# Side-chain replacements in a minibinder for an LXG domain-containing protein

The target is an LXG domain-containing protein from Bacillaceae.

Target sequence: MTTKLDEKQFELVSQYVGMLDTIEEALNYVEASFTDLSKTEGDQVLSDVFMAIGQISESNPLLKELFDEEGIQKALTGFDTVTDQAWKLDRQLDNNEIKQSVVQENLSPAFSTWKTSIEIELKPYLTH

Starting binder sequence: RESSRGEDSEERRELAEEARRELRRRYGELREIIVEEFGEEALREQEKFEELSEEAEELSRRR

Here is the predicted structure of the unmutated complex.
């Protein structure tokens, strides 16, 4: 391992990984909101989750420029499995059954699986 | 008019606000780095997710 990150590159990767943890926690809140009468707060959090997912999607090509490792390249490309699930919600968000099913069965599991894969690849660059 | 019965609902709103605050903080920091390093045109994928985000926000206001 010889790739070294300058200060700005390290900040980019650090904020990227921190965002992944925050998205996962937010998805947990959205999932919990489906079993409670306060589904309105779940929609508010989900709104911000979509913005955050979009930003991860924008960041991935930039991270691909930083790293040559095939494992990292494949993991970054694999985010498509997450965005594919998010798109199932396009024009479906007013259908509570579809929203709950997609978030619980598709989006959240895909994000968790992908998060594990990319964190494994990025870990060497963030440890001290 | 304060009620202990509303405590679970209010607690859930506070948790949502914390989650949103953290998401928005991370979003802002990451966006600033992207724009500074690569320019605003690097945010092309964002437009698609902004539409989904707006749809969810609109539903939360109609309740």
């Amino acid at each position: 391992m010889t790739t070294k990150l300058d200060e700005k590159q390290f900040e980019l990767v650090s904020q990227y990984v921190g965002m992944l943890d925050t998205i996962e926690e937010a998805l947990n809140y959205v999932e919990a909101s489906f079993t409670d009468l306060s589904k309105t707060e779940g929609d508010q959090v989900l709104s911000d989750v979509f913005m955050a997912i979009g930003q991860i999607s924008e960041s991935n090509p930039l991270l691909k420029e930083l790293f040559d490792e095939e494992g990292i390249q494949k993991a970054l490309t694999g985010f498509d499995t997450v965005t594919d699930q998010a798109w199932k919600l396009d024009r479906q968000l007013d259908n509570n059954e579809i929203k709950q099913s997609v978030v619980q069965e598709n989006l959240s599991p895909a994000f968790s699986t992908w998060k594990t894969s990319i964190e494994i690849e990025l870990k060497p660059y963030l440890t001290h | 008019r304060e009620s202990s019965r509303g405590e679970d609902s209010e607690e859930r709103r506070e948790l949502a606000e914390e989650a949103r605050r953290e998401l928005r903080r991370r979003y802002g920091e990451l966006r600033e780095i992207i724009v500074e390093e690569f320019g605003e045109e690097a945010l092309r994928e964002q437009e698609k997710f902004e539409e989904l985000s707006e749809e969810a926000e609109e539903l939360s206001r109609r309740r």

All structures and binding outcomes here are computational predictions, and none has been measured.

## 1. L52→K

L52, in the binder's second helix, rests against target F50, W87 and D90. With lysine in its place, computed binding goes down, and the starting design remains the baseline. The lysine cannot be placed reliably, but a charged group is probably a poor match for this partly aromatic surface.

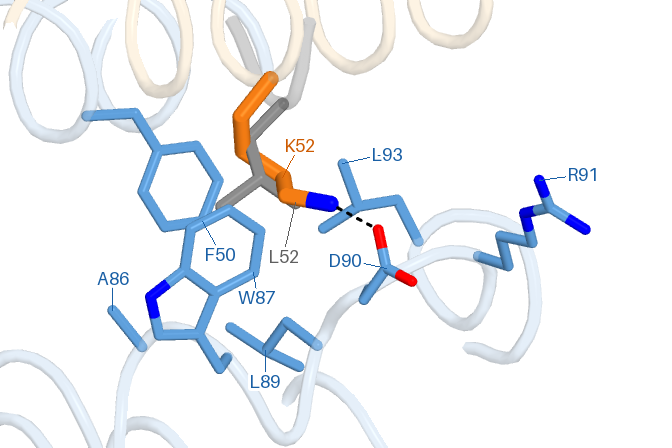
L52→K near target F50, W87 and D90, with the old side chain gray, the new one orange and target residues blue. Here and below, any dashes link polar atoms that lie close in one sampled model; the text goes by what most predictions agree on, which may be fewer bonds.

## 2. S4→F, R5→Y and S53→A

Binder loop residues S4 and R5 have no stable target contact. S53, in the second helix, hydrogen-bonds to target S47 and touches target M51. Computed binding goes up, and all three replacements enter the baseline.

The loop positions stay unengaged. Binder A53 keeps the packing and backbone hydrogen bond, suggesting that the serine hydroxyl is dispensable. Binder Y27 also gains contacts with target M19, D48 and A52. No single replacement can be credited.

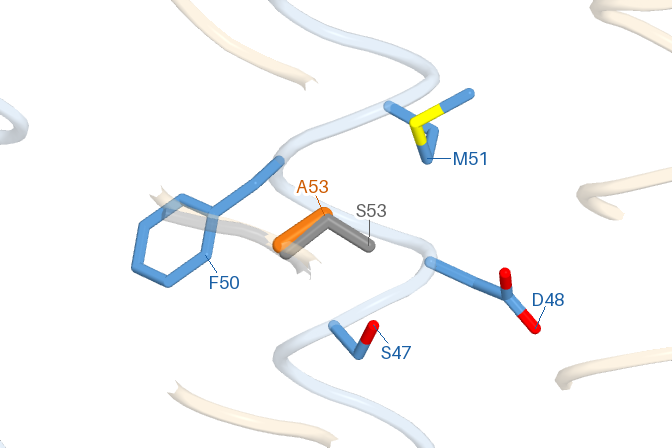
S53→A beside target S47, D48, F50 and M51.

## 3. R20→A and R44→K

R20, in the binder's first helix, forms a salt bridge with target D48 and a hydrogen bond to the backbone of target Q44. Binder loop residue R44 bonds through its backbone to target E58. Computed binding drops sharply, and the baseline stands.

Both new residues only graze the target. Losing the charge pair at position 20 is a plausible cause, though the loop replacement may contribute.

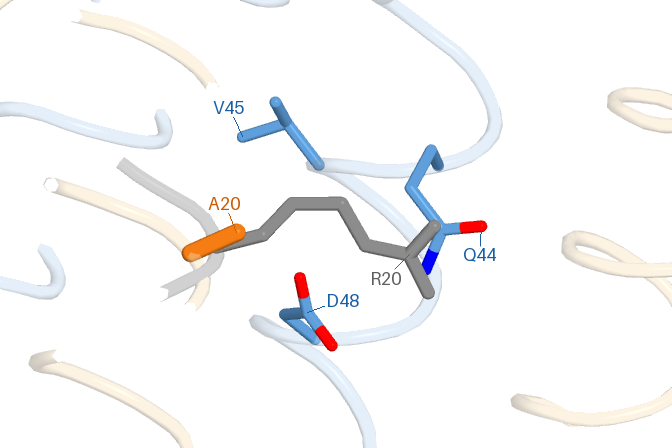
R20→A with target Q44, V45 and D48.

## 4. Y27→P

The binder's Y27, in the first helix, lies against target M19, M51, A52 and Q55 and hydrogen-bonds to target D48. Proline sends computed binding far down and is discarded. No dependable pose emerges. Proline removes the ring and lacks the amide hydrogen that helical bonding needs, so both packing and helix may suffer.

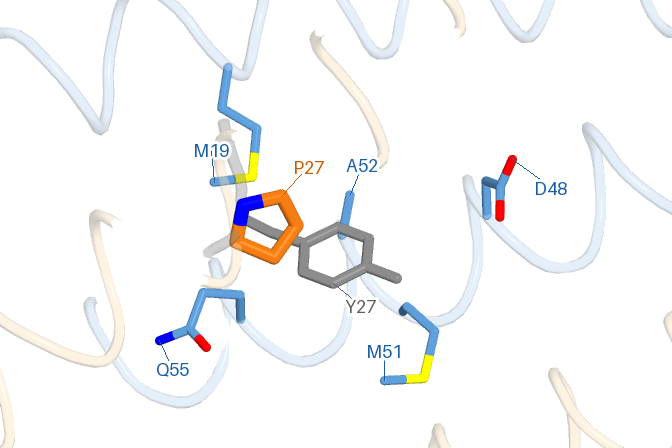
Y27→P among target M19, D48, M51, A52 and Q55.

## 5. R26→L

In the binder's first helix, R26 hydrogen-bonds to target Q15 and touches target G18 and M19. Computed binding falls with leucine, so arginine stays. The leucine meets target M19 and T22 but cannot supply the hydrogen bond, suggesting that this site prefers a long side chain with a polar tip.

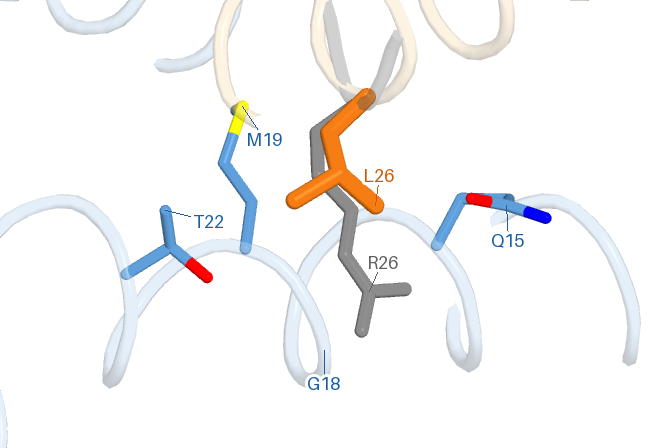
R26→L near target Q15, G18, M19 and T22.

## 6. E22→I, L30→V and A42→V

On the binder's first helix, E22 touches target T22, and L30 touches target Q15, Y16, M19 and Q55. Binder loop residue A42 grazes target E58. This candidate lowers computed binding and is set aside.

Positions 22 and 42 keep their contacts, but binder V30 no longer reaches target Y16 or M19. Valine's shorter reach may be responsible, as may the modest helix propensity of valine and isoleucine.

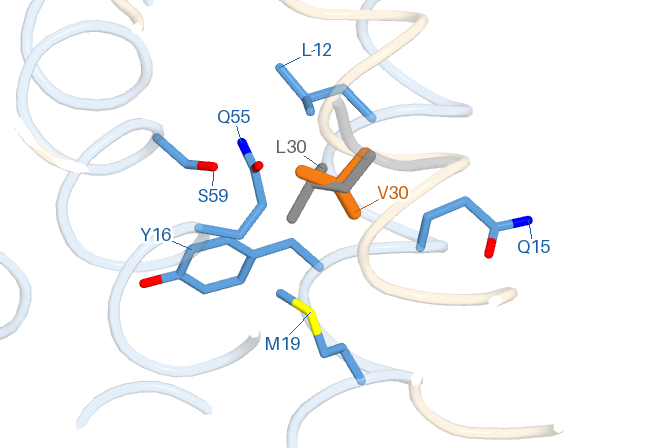
L30→V with target Q15, Y16, M19 and Q55.

## 7. Y27→A

This replacement returns to binder Y27, with its hydrogen bond to target D48 and its broad packing around target M51. Computed binding goes down steeply, and tyrosine is retained. Alanine makes only glancing contact with target M19 and Q55. Because alanine suits helices, the loss points to the missing side chain, which could also explain much of the proline result.

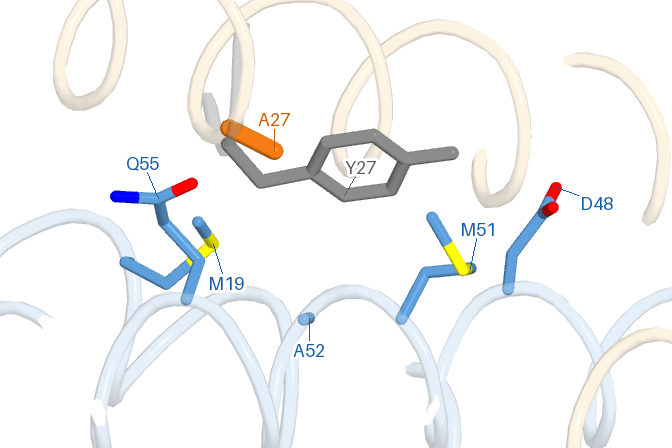
Y27→A among target M19, D48, M51, A52 and Q55.

## 8. A19→F and K48→Y

A19, in the binder's first helix, scarcely reaches target V45, while K48, in its second, leans on target W87. Computed binding rises markedly, and the pair joins the baseline.

Binder F19 now spreads across target E25, A26, Y29 and V45, apparently filling space that alanine leaves empty. Binder Y48 keeps the tryptophan contact, and binder R31 gains a hydrogen bond to target Q55 and a salt bridge with target E58. The new packing is an attractive explanation, but the two replacements are not tested separately.

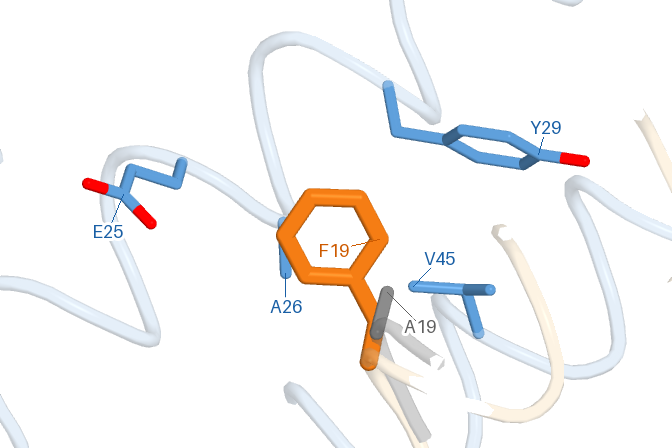
A19→F against target E25, A26, Y29 and V45.

## 9. R20→W

Binder R20 still pairs with target D48 and bonds to the backbone of target Q44. Tryptophan brings a large fall in computed binding and is not kept. Its ring touches target E41, V45 and D48, yet makes neither polar interaction. Together with the alanine candidate, this suggests that bulk cannot stand in for arginine's charge and hydrogen bonding.

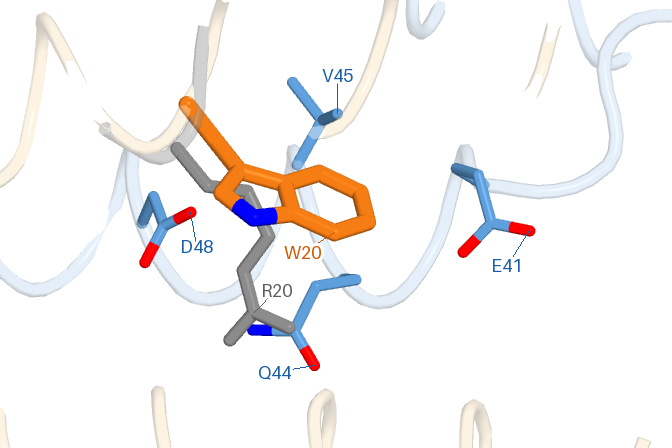
R20→W near target E41, Q44, V45 and D48.

## 10. R12→K and A56→G

R12, in the binder's first helix, makes a backbone hydrogen bond to target Y29 and sits near the like-charged target K39. Binder A56, in the second helix, touches target S47 and F50. Computed binding declines greatly, leaving the baseline unchanged.

Lysine keeps the backbone bond and adds a bond to the backbone of target A32, whereas glycine merely brushes target L93. Glycine's lost packing and greater flexibility are likely contributors, although its effect is not isolated.

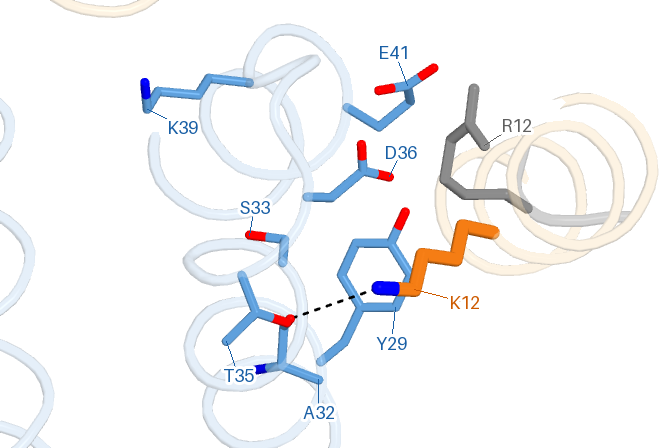
R12→K with target Y29, A32, D36 and K39.

## 11. F19→Y

This candidate adds a hydroxyl to binder F19, which covers target E25, A26, Y29 and V45. Computed binding holds about level, and the baseline keeps phenylalanine. Tyrosine preserves these contacts except that with target V45. The shared ring seems to be what matters, with no evident benefit from the hydroxyl.

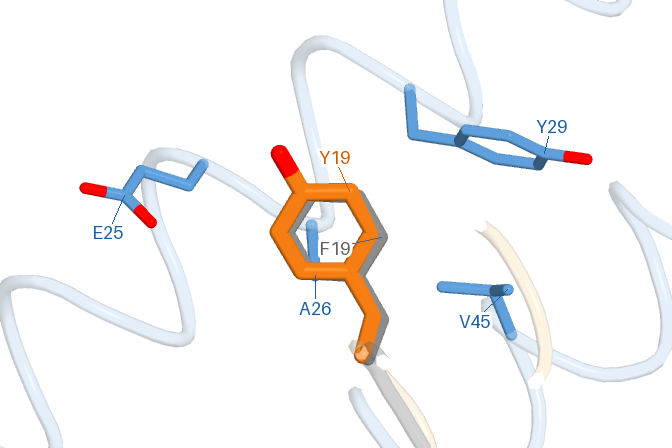
F19→Y against target E25, A26, Y29 and V45.

## 12. I33→F

Late in the binder's first helix, I33 contacts target E11, L12 and Q15. Phenylalanine raises computed binding and is carried forward. Its ring lies against target K8, E11 and L12, and binder I34 also gains contact with that leucine. Better nonpolar packing may outweigh the hydrogen bonds to target Q15 that binder R26 and E29 give up.

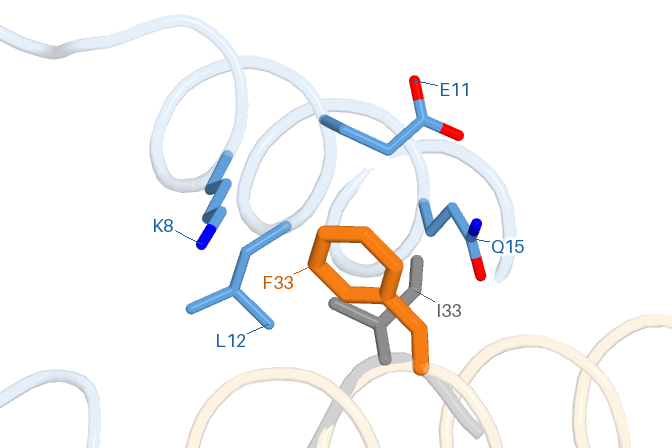
I33→F beside target K8, E11, L12 and Q15.

## 13. I34→S, L52→M and S60→G

Binder I34, in the first helix, touches target L12 and L62. In the binder's second helix, L52 nestles among target F50, A86, W87 and L89, and S60 meets target D43 and Q44. Computed binding goes down heavily, and none of the replacements is adopted.

Binder S34 trades nonpolar packing for hydrogen bonds to target Q55 and E58. The methionine loses target A86 and W87 while reaching target D90, and the glycine bonds through its backbone to target Q44. The new polar bonds apparently fail to repay the lost packing.

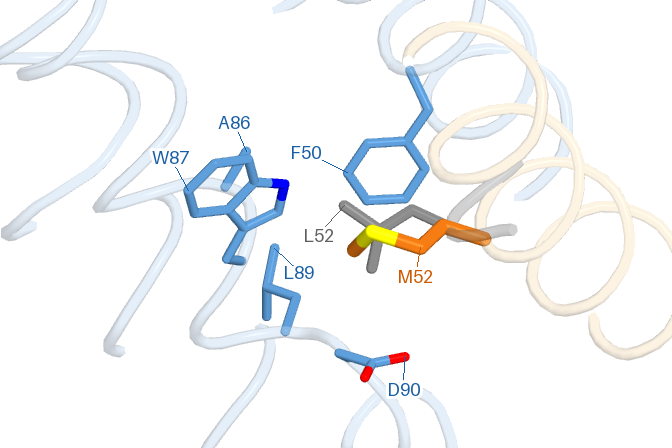
L52→M among target F50, A86, W87, L89 and D90.

## 14. Y27→A, I34→S and L52→M

The same replacements at binder I34 and L52 now accompany one at Y27, which in this baseline touches target M51 and Q55. Computed binding again falls a long way, and the baseline holds.

Alanine keeps both neighbours, serine touches only target E58, and methionine again misses target A86 and W87. Since Y27→A is costly alone in an earlier baseline, this candidate says little about the other two individually.

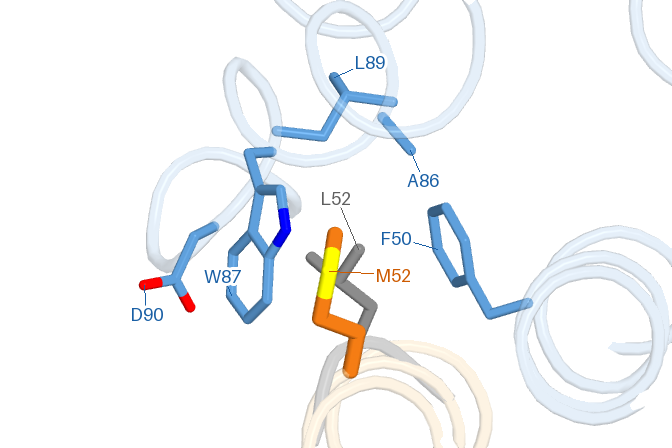
L52→M with target F50, A86, W87, L89 and D90.

## 15. R13→K, A42→I and F49→D

Binder R13, in the first helix, grazes target E41, and binder A42 touches target L62. F49, in the binder's second helix, is surrounded by target F50, I53, G54, S57, F79, T83 and A86. A steep drop in computed binding rules the candidate out.

Lysine and isoleucine keep their predecessors' partners, but aspartate finds no lasting contact. Putting a small, charged group in a largely nonpolar pocket is the likeliest cause, though it is not tested alone.

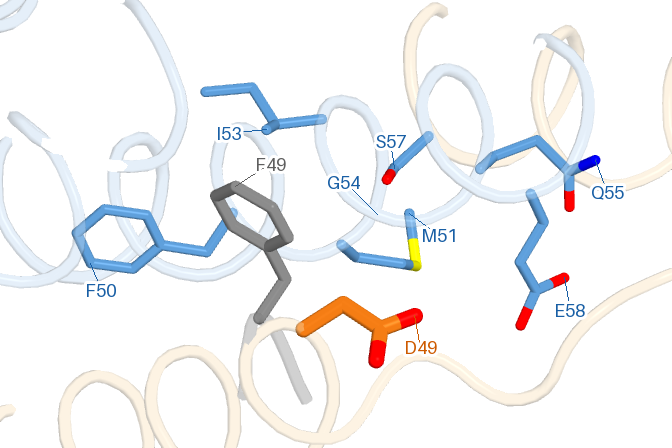
F49→D near target F50, I53, G54 and S57.

## 16. Q46→L

Q46, in the loop between the binder's helices, hydrogen-bonds to target E58. With leucine, computed binding is far lower, so glutamine stays. Leucine touches target G54 and bonds to target E58 only through its backbone. Binder R31 also loses its links to target Q55 and E58. New backbone bonds from the loop seem unable to replace this side-chain network.

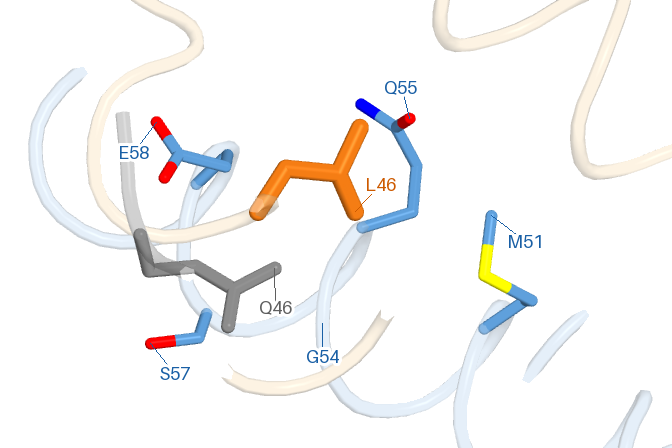
Q46→L beside target G54, Q55 and E58.

## 17. E51→R and S60→G

In the binder's second helix, E51 lies near the like-charged target D90, and S60 touches target D43 and Q44. Computed binding goes down, and neither replacement is kept.

Arginine removes the repulsion but gains no steady partner, while glycine only skims target T40, D43 and Q44. Lost packing or a looser helix end could explain the decline, but the two effects cannot be separated from the charge reversal.

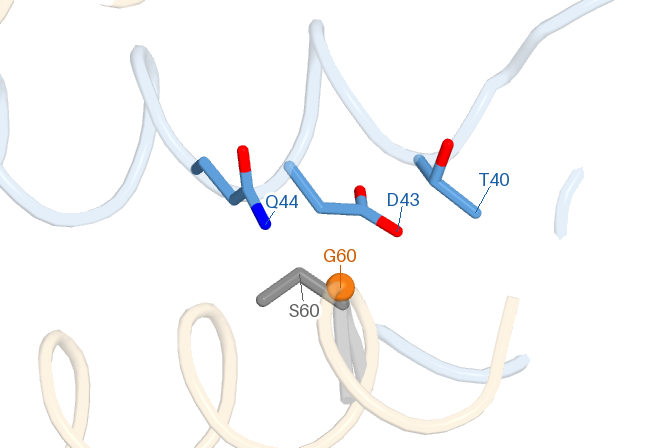
S60→G near target T40, D43 and Q44.

## The resulting design and what the predictions favor

Candidate 12 is the best overall, carrying S4→F, R5→Y, A19→F, I33→F, K48→Y and S53→A. Its computed binding is far above that of the start, and its interface is predicted with confidence.

Final binder sequence: RESFYGEDSEERRELAEEFRRELRRRYGELREFIVEEFGEEALREQEYFEELAEEAEELSRRR

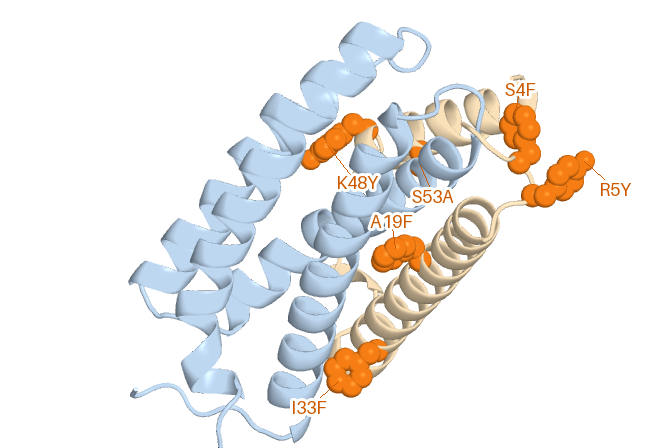
The whole final complex, with the target pale blue, the binder pale orange and side chains that differ from the start as orange spheres.

Along the binder's first helix, the predictions favor aromatic rings: phenylalanine or tyrosine at 19 against target A26 and Y29, tyrosine at 27 against target M51 and Q55, and phenylalanine at 33 beside target L12. They also favor long polar side chains, namely arginine at 20 for target D48, arginine at 26 near target Q15 and T22, and glutamine at loop position 46 for target E58.

In the second helix, they favor binder F49 and L52 on the nonpolar surface around target F50 and A86. Support for binder F49, like that for I34, Y48, A53 and A56, comes from contacts and combined replacements and is less certain.

The predictions disfavor charge at binder positions 49 and 52, nonpolar replacements at 20, 26 and 46, and loss of the ring at 27. Every candidate that puts proline or glycine into a helix also lowers computed binding, although glycine is never tested alone.